# Reshaping a minibinder against a TetR-type protein

The surface this binder covers is mostly helical, with aromatic and aliphatic side chains set among charged residues and short loops. It belongs to a bacterial HTH tetR-type domain-containing protein, which the 68-residue minibinder meets chiefly through its second and fourth helices. All structures and binding effects here are computed, and none comes from experiment.

Target sequence: MGRNKYPEETVAKILDAALELFCVQGYEGTSIQDIVDRLDGMTKGAVYHHFKSKEEIFNAAFDRATAPIAEHRRATLGAGNMTGAQKLKRLYAPESVVPQIELWARMHPAADPVKSSRLLAMQYQGSFDESADGNLLPVIEEGIADGSIACECPREAAEAVSLLANLWLLPLFRPLEPKERMLARAQCLAQMAAAVGLDLGNEVLQTTAQIWDVWNRAGW

Starting binder: SRRDRISPENAATAAAMTLDILMGHPWNSLLNPEYLRKRFDGLETDDDLRRVQRQVFAALVDARAAQR

Structure prediction before any mutation:
């Protein structure tokens, strides 16, 4: 709790090792001894000093891995010092997107999504419910209200951009293509968004390049 | 909280969401409180949200380990 350099450093080491093991061996397949063995000089007693159980370690490791992502999202959407146009660019910036993609790449199974019409239906539905309604539309409406965005069709624009980003730009339904192909889609998406008043900035290209790098390293 | 259980309805929803993500549903929906509140029942507090998030994540890492 307060400033205590040694407990914080020890806790961080335990949680980072645990998350890596959970992602490789699963929750059920990881023991506290596995975590101890991964860390030089660590004892079971030191781990139990901080955590009563594997479940406690798992909960803390998940919270540590996701807290910065959740805070960044909250800070961006709730920022009083940014116009809607600035928030729009930030939603597509690497710092808003890439950490989530990195965590996903560690967990996502190497499944063939083309085998499931359910997958397509879920991505389609998520584009409306989560991406458009939950993220993009509120930011566009804020920009209209503050004068930083000129868009006459905010709901339709949010839906179209979300659908294209999720179903066309991201290669969930196709093998990973050469990087320049994905960047060309991002450029085209940015041009289409601009036509309806949405400036995604260079940020979307930077993010697309970094997503490609993450997926290529993960063997996508 | 020392109450780690979720309702049978929410447990079924967590299992369905886990399968959806394994089949390619945007996993970042797991980190979207508005999406979770629409999909699960009675998620009133941050602790409620984290509880269902952790359940889905644990199931995801187990499923991925089993696929190897």
């Amino acid at each position: 709790m307060g400033r205590n350099k040694y407990p914080e450093e020890t806790v961080a080491k335990i949680l980072d090792a645990a998350l890596e093991l959970f992602c490789v061996q699963g929750y059920e397949g990881t023991s506290i001894q596995d975590i101890v063995d991964r860390l030089d000089g660590m004892t079971k007693g030191a781990v139990y000093h901080h955590f009563k159980s594997k479940e406690e370690i798992f909960n803390a490791a998940f919270d540590r891995a996701t807290a910065p992502i959740a805070e960044h999202r909250r800070a961006t959407l709730g920022a009083g010092n940014m116009t809607g146009a600035q928030k729009l660019k930030r939603l597509y910036a690497p710092e808003s997107v890439v950490p989530q993609i990195e965590l996903w790449a560690r967990m996502h199974p190497a499944a063939d999504p083309v085998k499931s019409s359910r997958l397509l239906a879920m991505q389609y539905q998520g584009s409306f419910d989560e991406s458009a309604d939950g993220n993009l539309l509120p930011v566009i409406e804020e920009g209209i209200a503050d004068g930083s965005i000129a868009c006459e069709c905010p709901r339709e624009a949010a839906e179209a951009v979300s659908l294209l980003a999720n179903l066309w730009l991201l290669p969930l339904f196709r093998p990973l293509e050469p990087k320049e192909r994905m960047l060309a889609r991002a450029q085209c998406l940015a041009q289409m968004a601009a036509a309806v008043g949405l400036d995604l900035g260079n940020e979307v290209l930077q993010t697309t390049a970094q997503i490609w790098d993450v997926w290529n390293r993960a063997g996508w | 909280s020392r109450r780690d259980r979720i309702s049978p309805e929410n447990a079924a929803t967590a299992a369905a969401m886990t399968l959806d993500i394994l089949m390619g549903h945007p996993w970042n929906s797991l980190l979207n409180p508005e999406y979770l509140r629409k999909r699960f029942d009675g998620l009133e507090t941050d602790d409620d949200l984290r509880r269902v998030q952790r359940q889905v994540f644990a199931a995801l890492v187990d499923a991925r380990a089993a696929q190897r």

Each variant is made from, and compared with, the incumbent, meaning the best design so far. Mutations are always in the binder, and the partners a binder residue contacts are always in the target.

## Helix 2 and the neighbouring helices

Problem: In binder helix 2, Asp20 rests against target Met122, and Leu31 against Thr66 and Ile69. What does p.Asp20Glu+p.Leu31Gln do?

Solution: Predicted binding is far weaker, and the starting design stays. No reliable bound arrangement emerges, so the new contacts are unknown and neither mutation can be singled out.

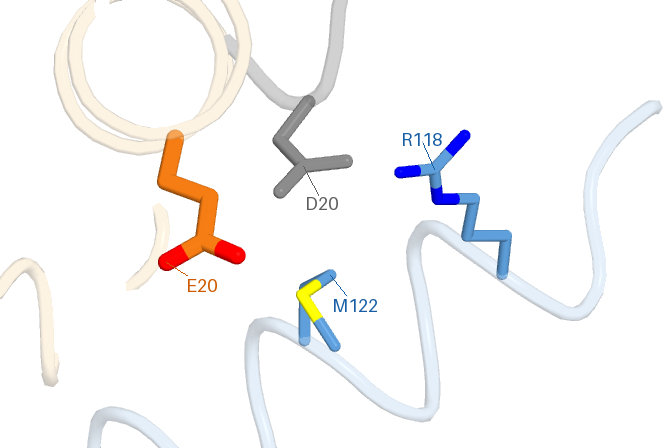
Overlay of p.Asp20Glu near target Arg118 and Met122, with the old side chain gray, the new one orange and target residues blue. Throughout, dashed lines are the polar contacts of just the one model drawn; the text goes by what most predictions agree on, which may be fewer bonds.

Problem: What happens with p.Leu31Gln alone, replacing the leucine that lies against Thr66 and Ile69?

Solution: The modelled interface deteriorates sharply, and again the binder cannot be placed with confidence. Glutamine is similar in size but ends in a polar amide, which probably suits this partly nonpolar patch poorly.

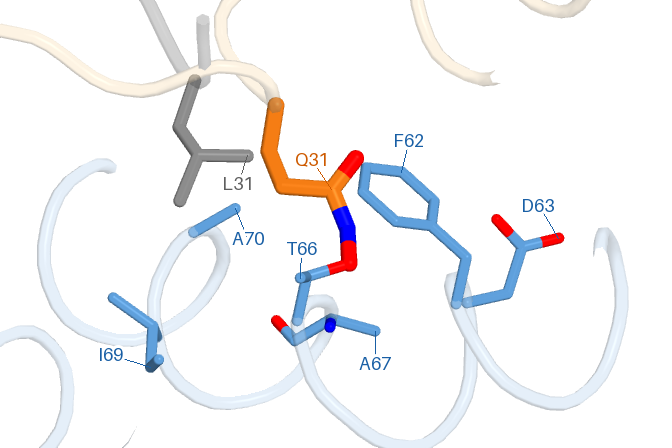
The p.Leu31Gln site with target Phe62, Thr66, Ile69 and Ala70.

Problem: Arg39 in binder helix 3 has no steady partner. In helix 4, Ala58 touches Phe58, while Arg64 lies along Met107, His108 and Pro109. How does p.Arg39Tyr+p.Ala58Met+p.Arg64Gln fare?

Solution: Predicted binding is stronger, and all three mutations carry forward. Tyr39 meets Met122, Met58 reaches Tyr27 as well as Phe58, and Gln64 touches Trp104. The binder shifts, gaining a hydrogen bond from its His25 to Asn166 and losing the salt bridge from its Glu34 to Arg73. Added nonpolar contact may explain the gain, though no single mutation can take the credit.

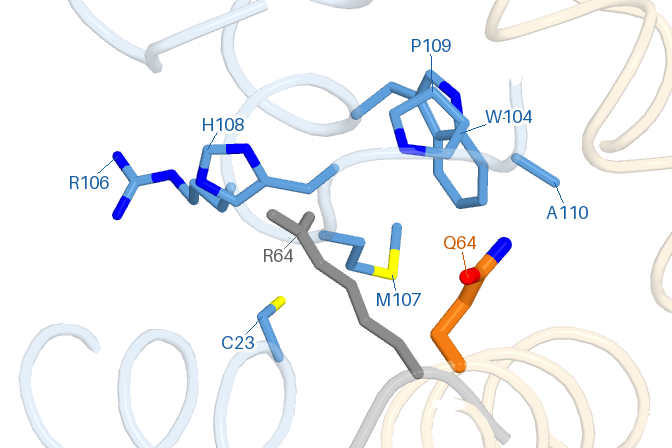
The p.Arg64Gln site with target Trp104, Met107, His108 and Pro109.

Problem: Binder Leu31 still touches Thr66 and Ile69. Arg50, in helix 4, leans on Phe62, pairs with Asp63 and hydrogen-bonds to Thr66. What follows from p.Leu31Gln+p.Arg50Gln?

Solution: The incumbent stays, because predicted binding is much weaker and the variant has no dependable placement. Removing arginine's charge could contribute, but p.Leu31Gln was already very damaging alone.

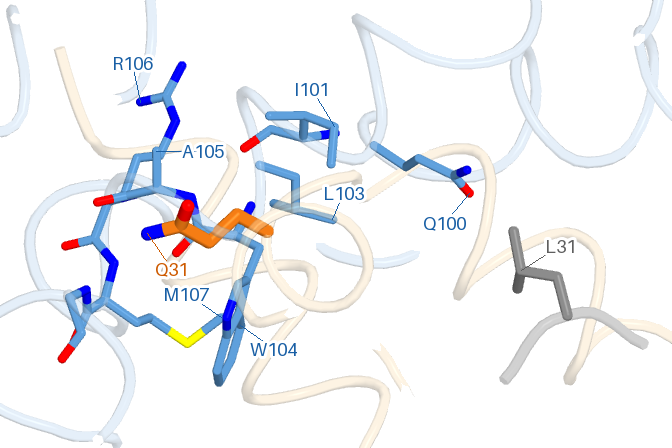
Overlay of p.Leu31Gln, with target Gln100, Leu103, Trp104 and Met107 drawn.

Problem: Ile21 in binder helix 2 contacts Gln100. What comes of introducing a negative charge with p.Ile21Glu?

Solution: The modelled interface improves, making this the incumbent. Glu21 forms a salt bridge with Arg118 and lies against Met122, while binder Gln64 gains a hydrogen bond to the Met107 backbone. Glutamate probably fits because its carboxylate complements the arginine while its carbon stem can still touch methionine.

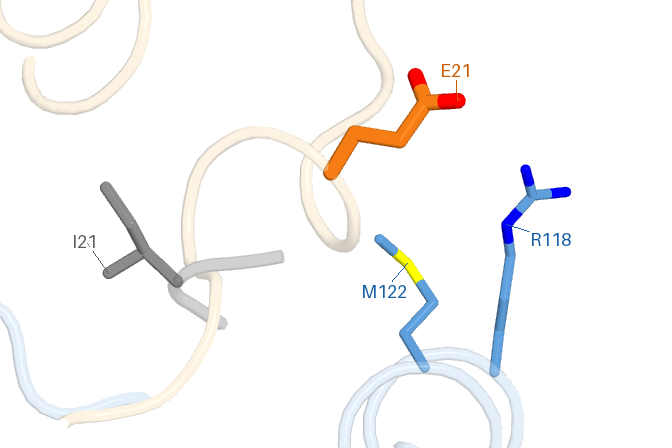
Overlay of p.Ile21Glu beside target Arg118 and Met122.

Problem: Also in helix 2, Met23 touches Trp104 and Pro109, and His25 touches Gln123. What is the effect of p.Met23Leu+p.His25Thr?

Solution: Predicted binding is stronger, and both mutations are kept. Leu23 only grazes Leu119, and Thr25 only brushes His108 and Leu119, so their own contacts explain little. The benefit may be indirect: the binder moves, bringing its Pro26 against Trp104, Leu119 and Met122.

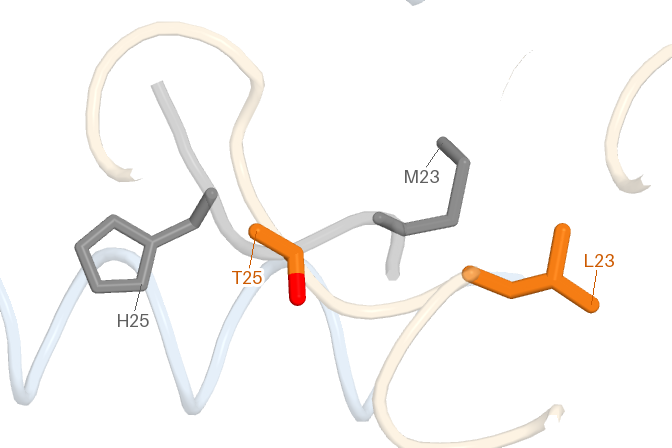
Overlay of p.Met23Leu+p.His25Thr, with no target residue near enough to be drawn.

Problem: In this incumbent, binder Leu31 touches only Thr66. How does p.Leu31Gln behave in that setting?

Solution: Predicted binding is far weaker, so leucine remains. Gln31 still reaches Thr66, but the binder shifts, its Pro26 leaving Leu119 and Met122 and its Trp27 leaving Ile69. Leucine may help seat the whole helix, a larger role than its direct contact suggests.

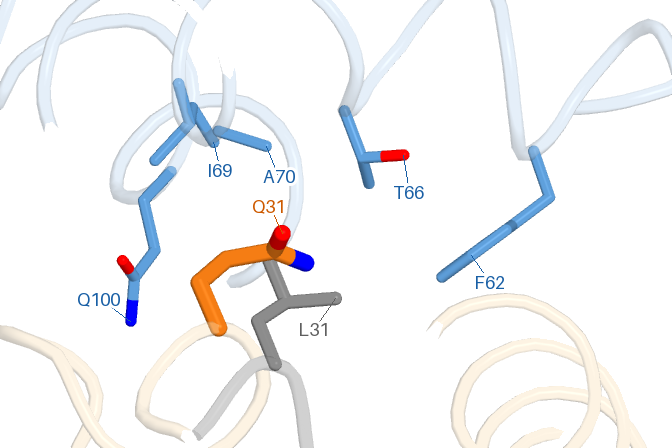
The p.Leu31Gln site with target Thr66, Ile69 and Gln100.

## Helix 4 and the binder's tail

Problem: Leu60 in binder helix 4 sits against Met107. What does shortening it with p.Leu60Ala do?

Solution: The modelled interface deteriorates, and the mutation is dropped. Ala60 makes no lasting contact, and helix 2 exchanges several partners as the binder moves. Alanine's methyl group is probably too short to cover the target methionine.

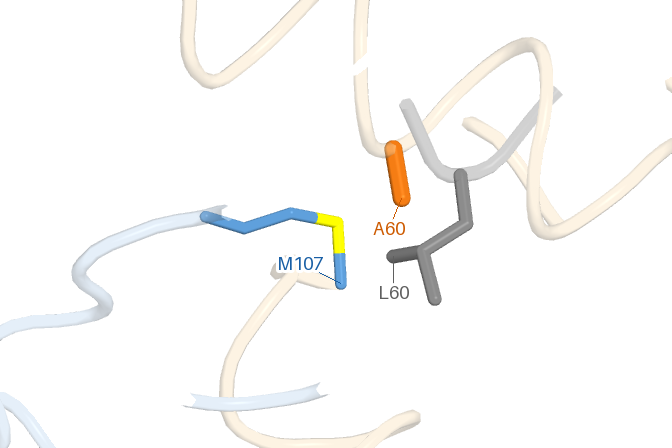
The p.Leu60Ala site beside target Met107.

Problem: Tyr35 in binder helix 3 touches Met122. In helix 4, Phe57 nestles among Leu19, Phe58, Phe62 and Met107, while Asp62 hydrogen-bonds to the backbone of Tyr27 and Glu28, close to the latter's negative charge. What results from p.Tyr35Asn+p.Phe57Leu+p.Asp62Leu?

Solution: Predicted binding is much weaker, no trustworthy complex forms in the model, and the incumbent stands. Leucine would fill less space than phenylalanine, and its side chain cannot accept aspartate's hydrogen bonds. Either loss, or that of the tyrosine ring, might outweigh any relief from charge repulsion.

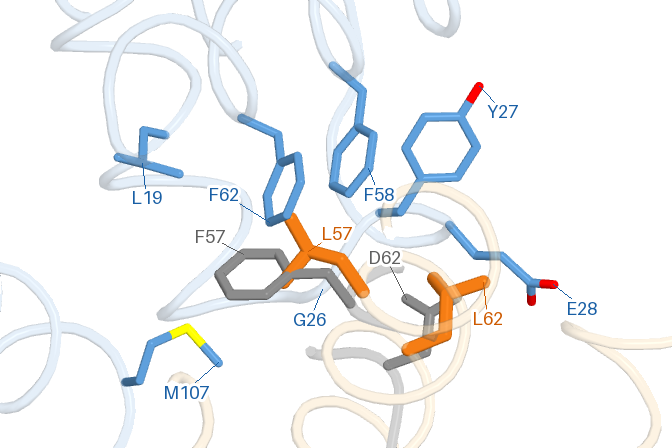
Overlay of p.Phe57Leu+p.Asp62Leu with target Leu19, Tyr27, Glu28, Phe58 and Phe62.

Problem: Binder Leu31 touches Thr66, Arg50 bonds with Asp63 and Thr66, and Val61 in helix 4 fits against Phe22, Cys23, Gly26 and Met107. How does p.Leu31Gln+p.Arg50Gln+p.Val61Ile compare?

Solution: The modelled interface deteriorates severely, leaving the binder's position uncertain, and nothing carries forward. Because p.Leu31Gln could account for this by itself, the variant says little about whether position 61 has room for isoleucine.

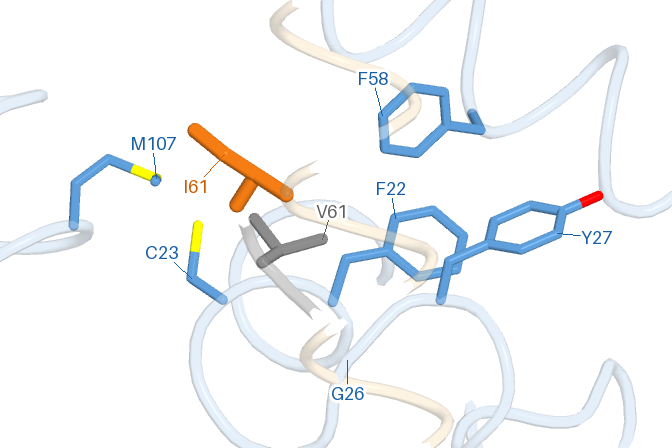
Overlay of p.Val61Ile with target Phe22, Cys23, Gly26 and Met107.

Problem: Arg68, in the binder's tail, hydrogen-bonds to the backbone of Cys23 and Val24. What changes with p.Arg68His?

Solution: Predicted binding is weaker, so arginine stays. His68 finds no steady partner, and some helix 2 contacts also lapse. Histidine probably lacks the reach that lets arginine donate hydrogen bonds to those backbone carbonyls.

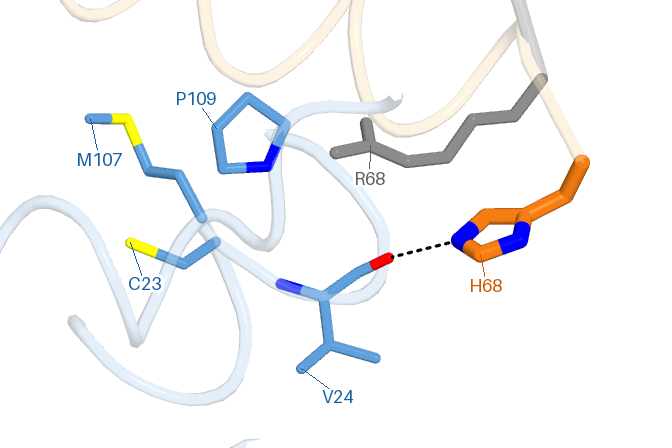
The p.Arg68His site with target Cys23, Val24, Met107 and Pro109.

Problem: Arg54 in binder helix 4 lies along Asn59 and Phe62 and forms a salt bridge with Asp63, while Arg68 holds the backbone of Cys23 and Val24. What about p.Arg54Lys+p.Arg68Val?

Solution: This variant is set aside, with far weaker predicted binding. Lys54 keeps the same partners, salt bridge included, whereas Val68 has no stable contact. That points to the lost tail hydrogen bonds, although a cost from lysine cannot be excluded.

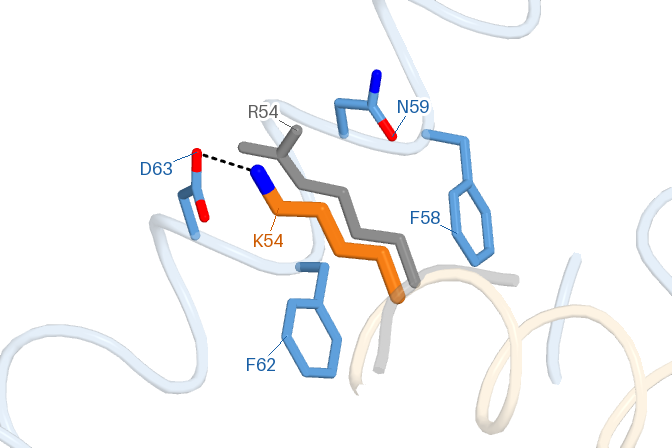
The p.Arg54Lys site with target Phe58, Asn59, Phe62 and Asp63.

## The surface around target Phe62 and Trp104

Problem: Pro26 in binder helix 2 touches Trp104, Leu119 and Met122. Where does p.Pro26Leu lead?

Solution: The modelled interface improves, and this variant becomes the incumbent. The binder resettles with Leu26 against Phe62 and Met107, which its Phe57 also touches. Binder Asp20 gains Ser116 and Leu119, and Leu23 gains Trp104, although Trp27 gives up several contacts. Leucine plausibly extends the nonpolar cluster, and it also restores the backbone NH that proline lacks, which may help the helix.

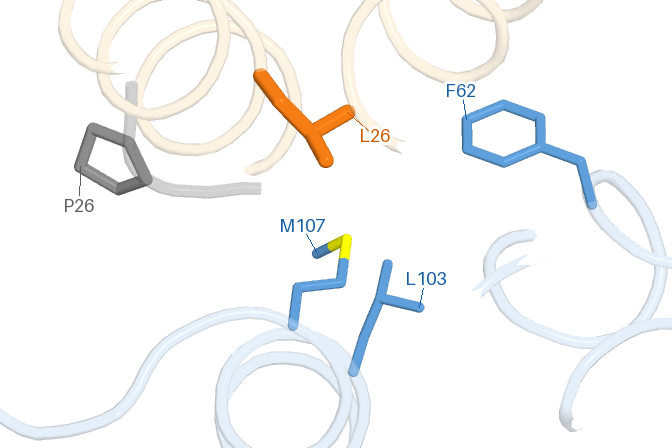
Overlay of p.Pro26Leu with target Phe62, Leu103 and Met107.

Problem: Binder Phe57 now contacts Leu19, Cys23, Phe58, Phe62, Leu103 and Met107, and Asp62 still bonds to the backbone of Tyr27 and Glu28. What does p.Phe57Leu+p.Asp62Arg bring?

Solution: Predicted binding is far weaker, with no credible docking, so both original residues stay. Arginine could in principle attract target Glu28, but its side chain cannot accept hydrogen bonds from backbone NH groups. That loss, the missing aromatic ring, or both may be responsible.

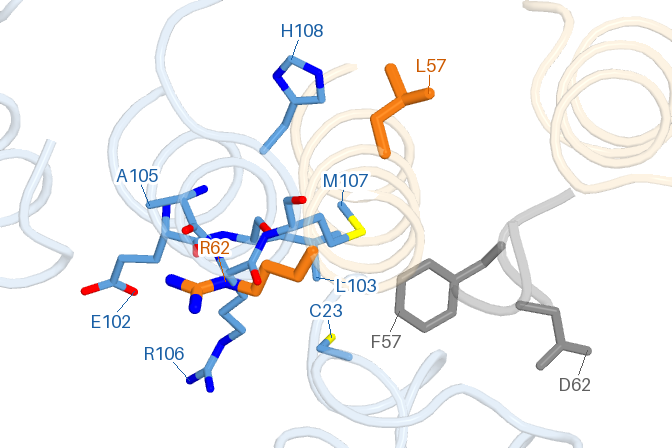
Overlay of p.Phe57Leu+p.Asp62Arg, with target Cys23, Leu103, Met107 and His108 drawn.

Problem: Leu23 in binder helix 2 touches Trp104, His108 and Leu119, and Gln64 in helix 4 hydrogen-bonds to the Met107 backbone. How does p.Leu23Gln+p.Gln64Arg turn out?

Solution: Predicted binding is essentially unchanged, and the incumbent holds. Gln23 retains Trp104 and Leu119, Arg64 lies against Met107 and Pro109, and binder Leu26 loses Met107. Both positions may be tolerant, or their effects may cancel.

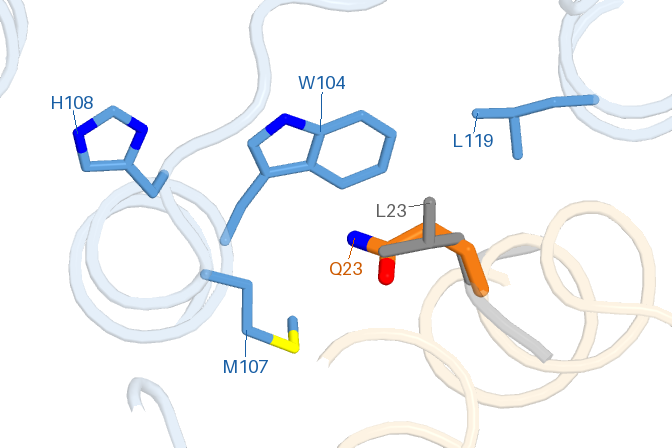
The p.Leu23Gln site with target Trp104, Met107, His108 and Leu119.

Problem: Leu30 in binder helix 2 meets Thr66 and Gln100. What happens when p.Leu30Ile moves the side chain's branch point?

Solution: The modelled interface is about as good as before, and leucine is retained. Ile30 keeps both partners and adds Ile69, while binder Leu31 trades Glu130 and Asn135 for packing against Ile69 and Arg73. The gains and losses appear to balance.

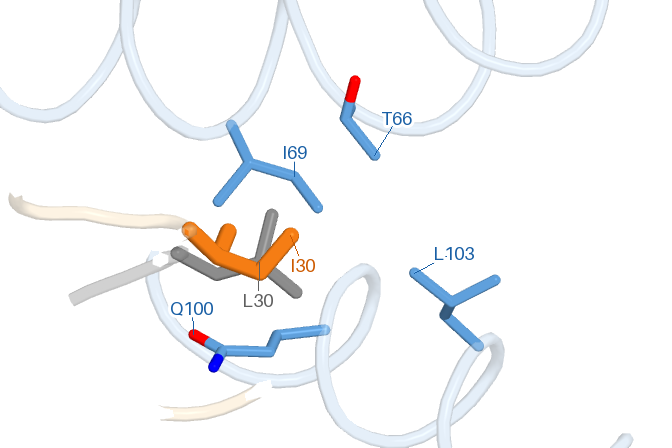
The p.Leu30Ile site with target Thr66, Ile69, Gln100 and Leu103.

Problem: What does p.Leu23Gln do alone, where leucine touches Trp104, His108 and Leu119?

Solution: Predicted binding stays about level, so the incumbent remains. Gln23 again contacts Trp104 and Leu119, perhaps through its carbon stem. This suggests that restoring binder Arg64 in the earlier pair was also roughly neutral.

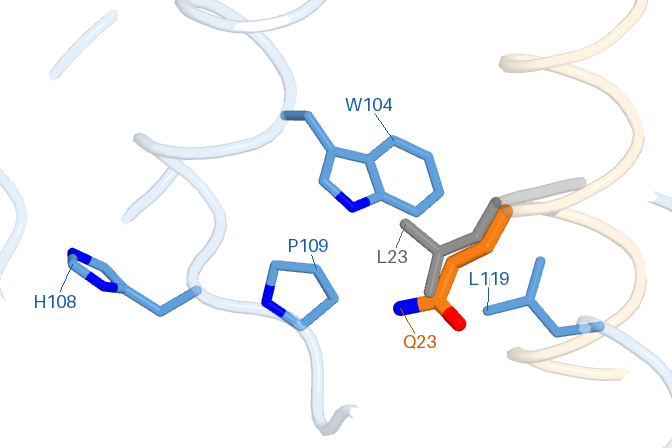
The p.Leu23Gln site with target Trp104, His108, Pro109 and Leu119.

## The whole interface

The best design is the incumbent established by p.Pro26Leu. It carries p.Ile21Glu+p.Met23Leu+p.His25Thr+p.Pro26Leu+p.Arg39Tyr+p.Ala58Met+p.Arg64Gln. Its interface is modelled with confidence, and its predicted binding is far stronger than that of the starting design.

Final binder: SRRDRISPENAATAAAMTLDELLGTLWNSLLNPEYLRKYFDGLETDDDLRRVQRQVFMALVDAQAAQR

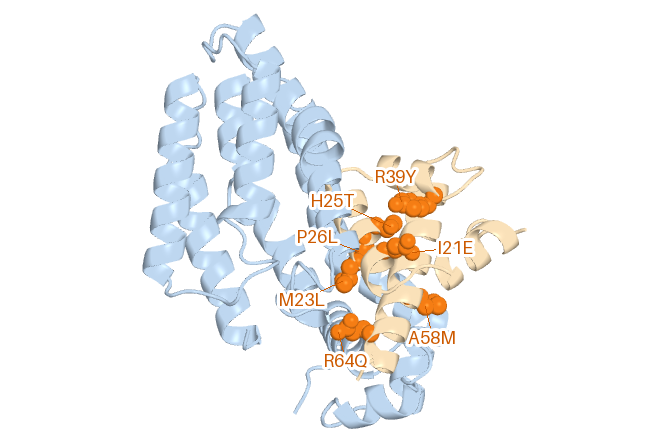
The final complex, with the target pale blue, the binder pale orange and side chains that differ from the start as orange spheres.

The predictions favor a nonpolar core over target Phe58, Phe62 and Met107, supplied by binder Leu26, Phe57, Met58 and Leu60. Single mutations support leucine over proline at position 26 and over alanine at 60. Nearby, position 31 strongly prefers leucine to glutamine.

Around that core, they favor polar side chains with definite partners: Glu21 for target Arg118, and Arg68 for the backbone at target Val24. Binder Asp62 at the backbone of Tyr27 and Glu28, and Arg54 opposite Asp63, also look worth keeping, though, like Phe57, they were changed only alongside other residues. There is more latitude at binder positions 23 (leucine or glutamine), 30 (leucine or isoleucine) and probably 64 (glutamine or arginine).

The changes the predictions advise against are glutamine at binder position 31, trimming Leu60, shortening Arg68, and replacing Phe57 and Asp62 together, even though that aspartate sits beside a like charge.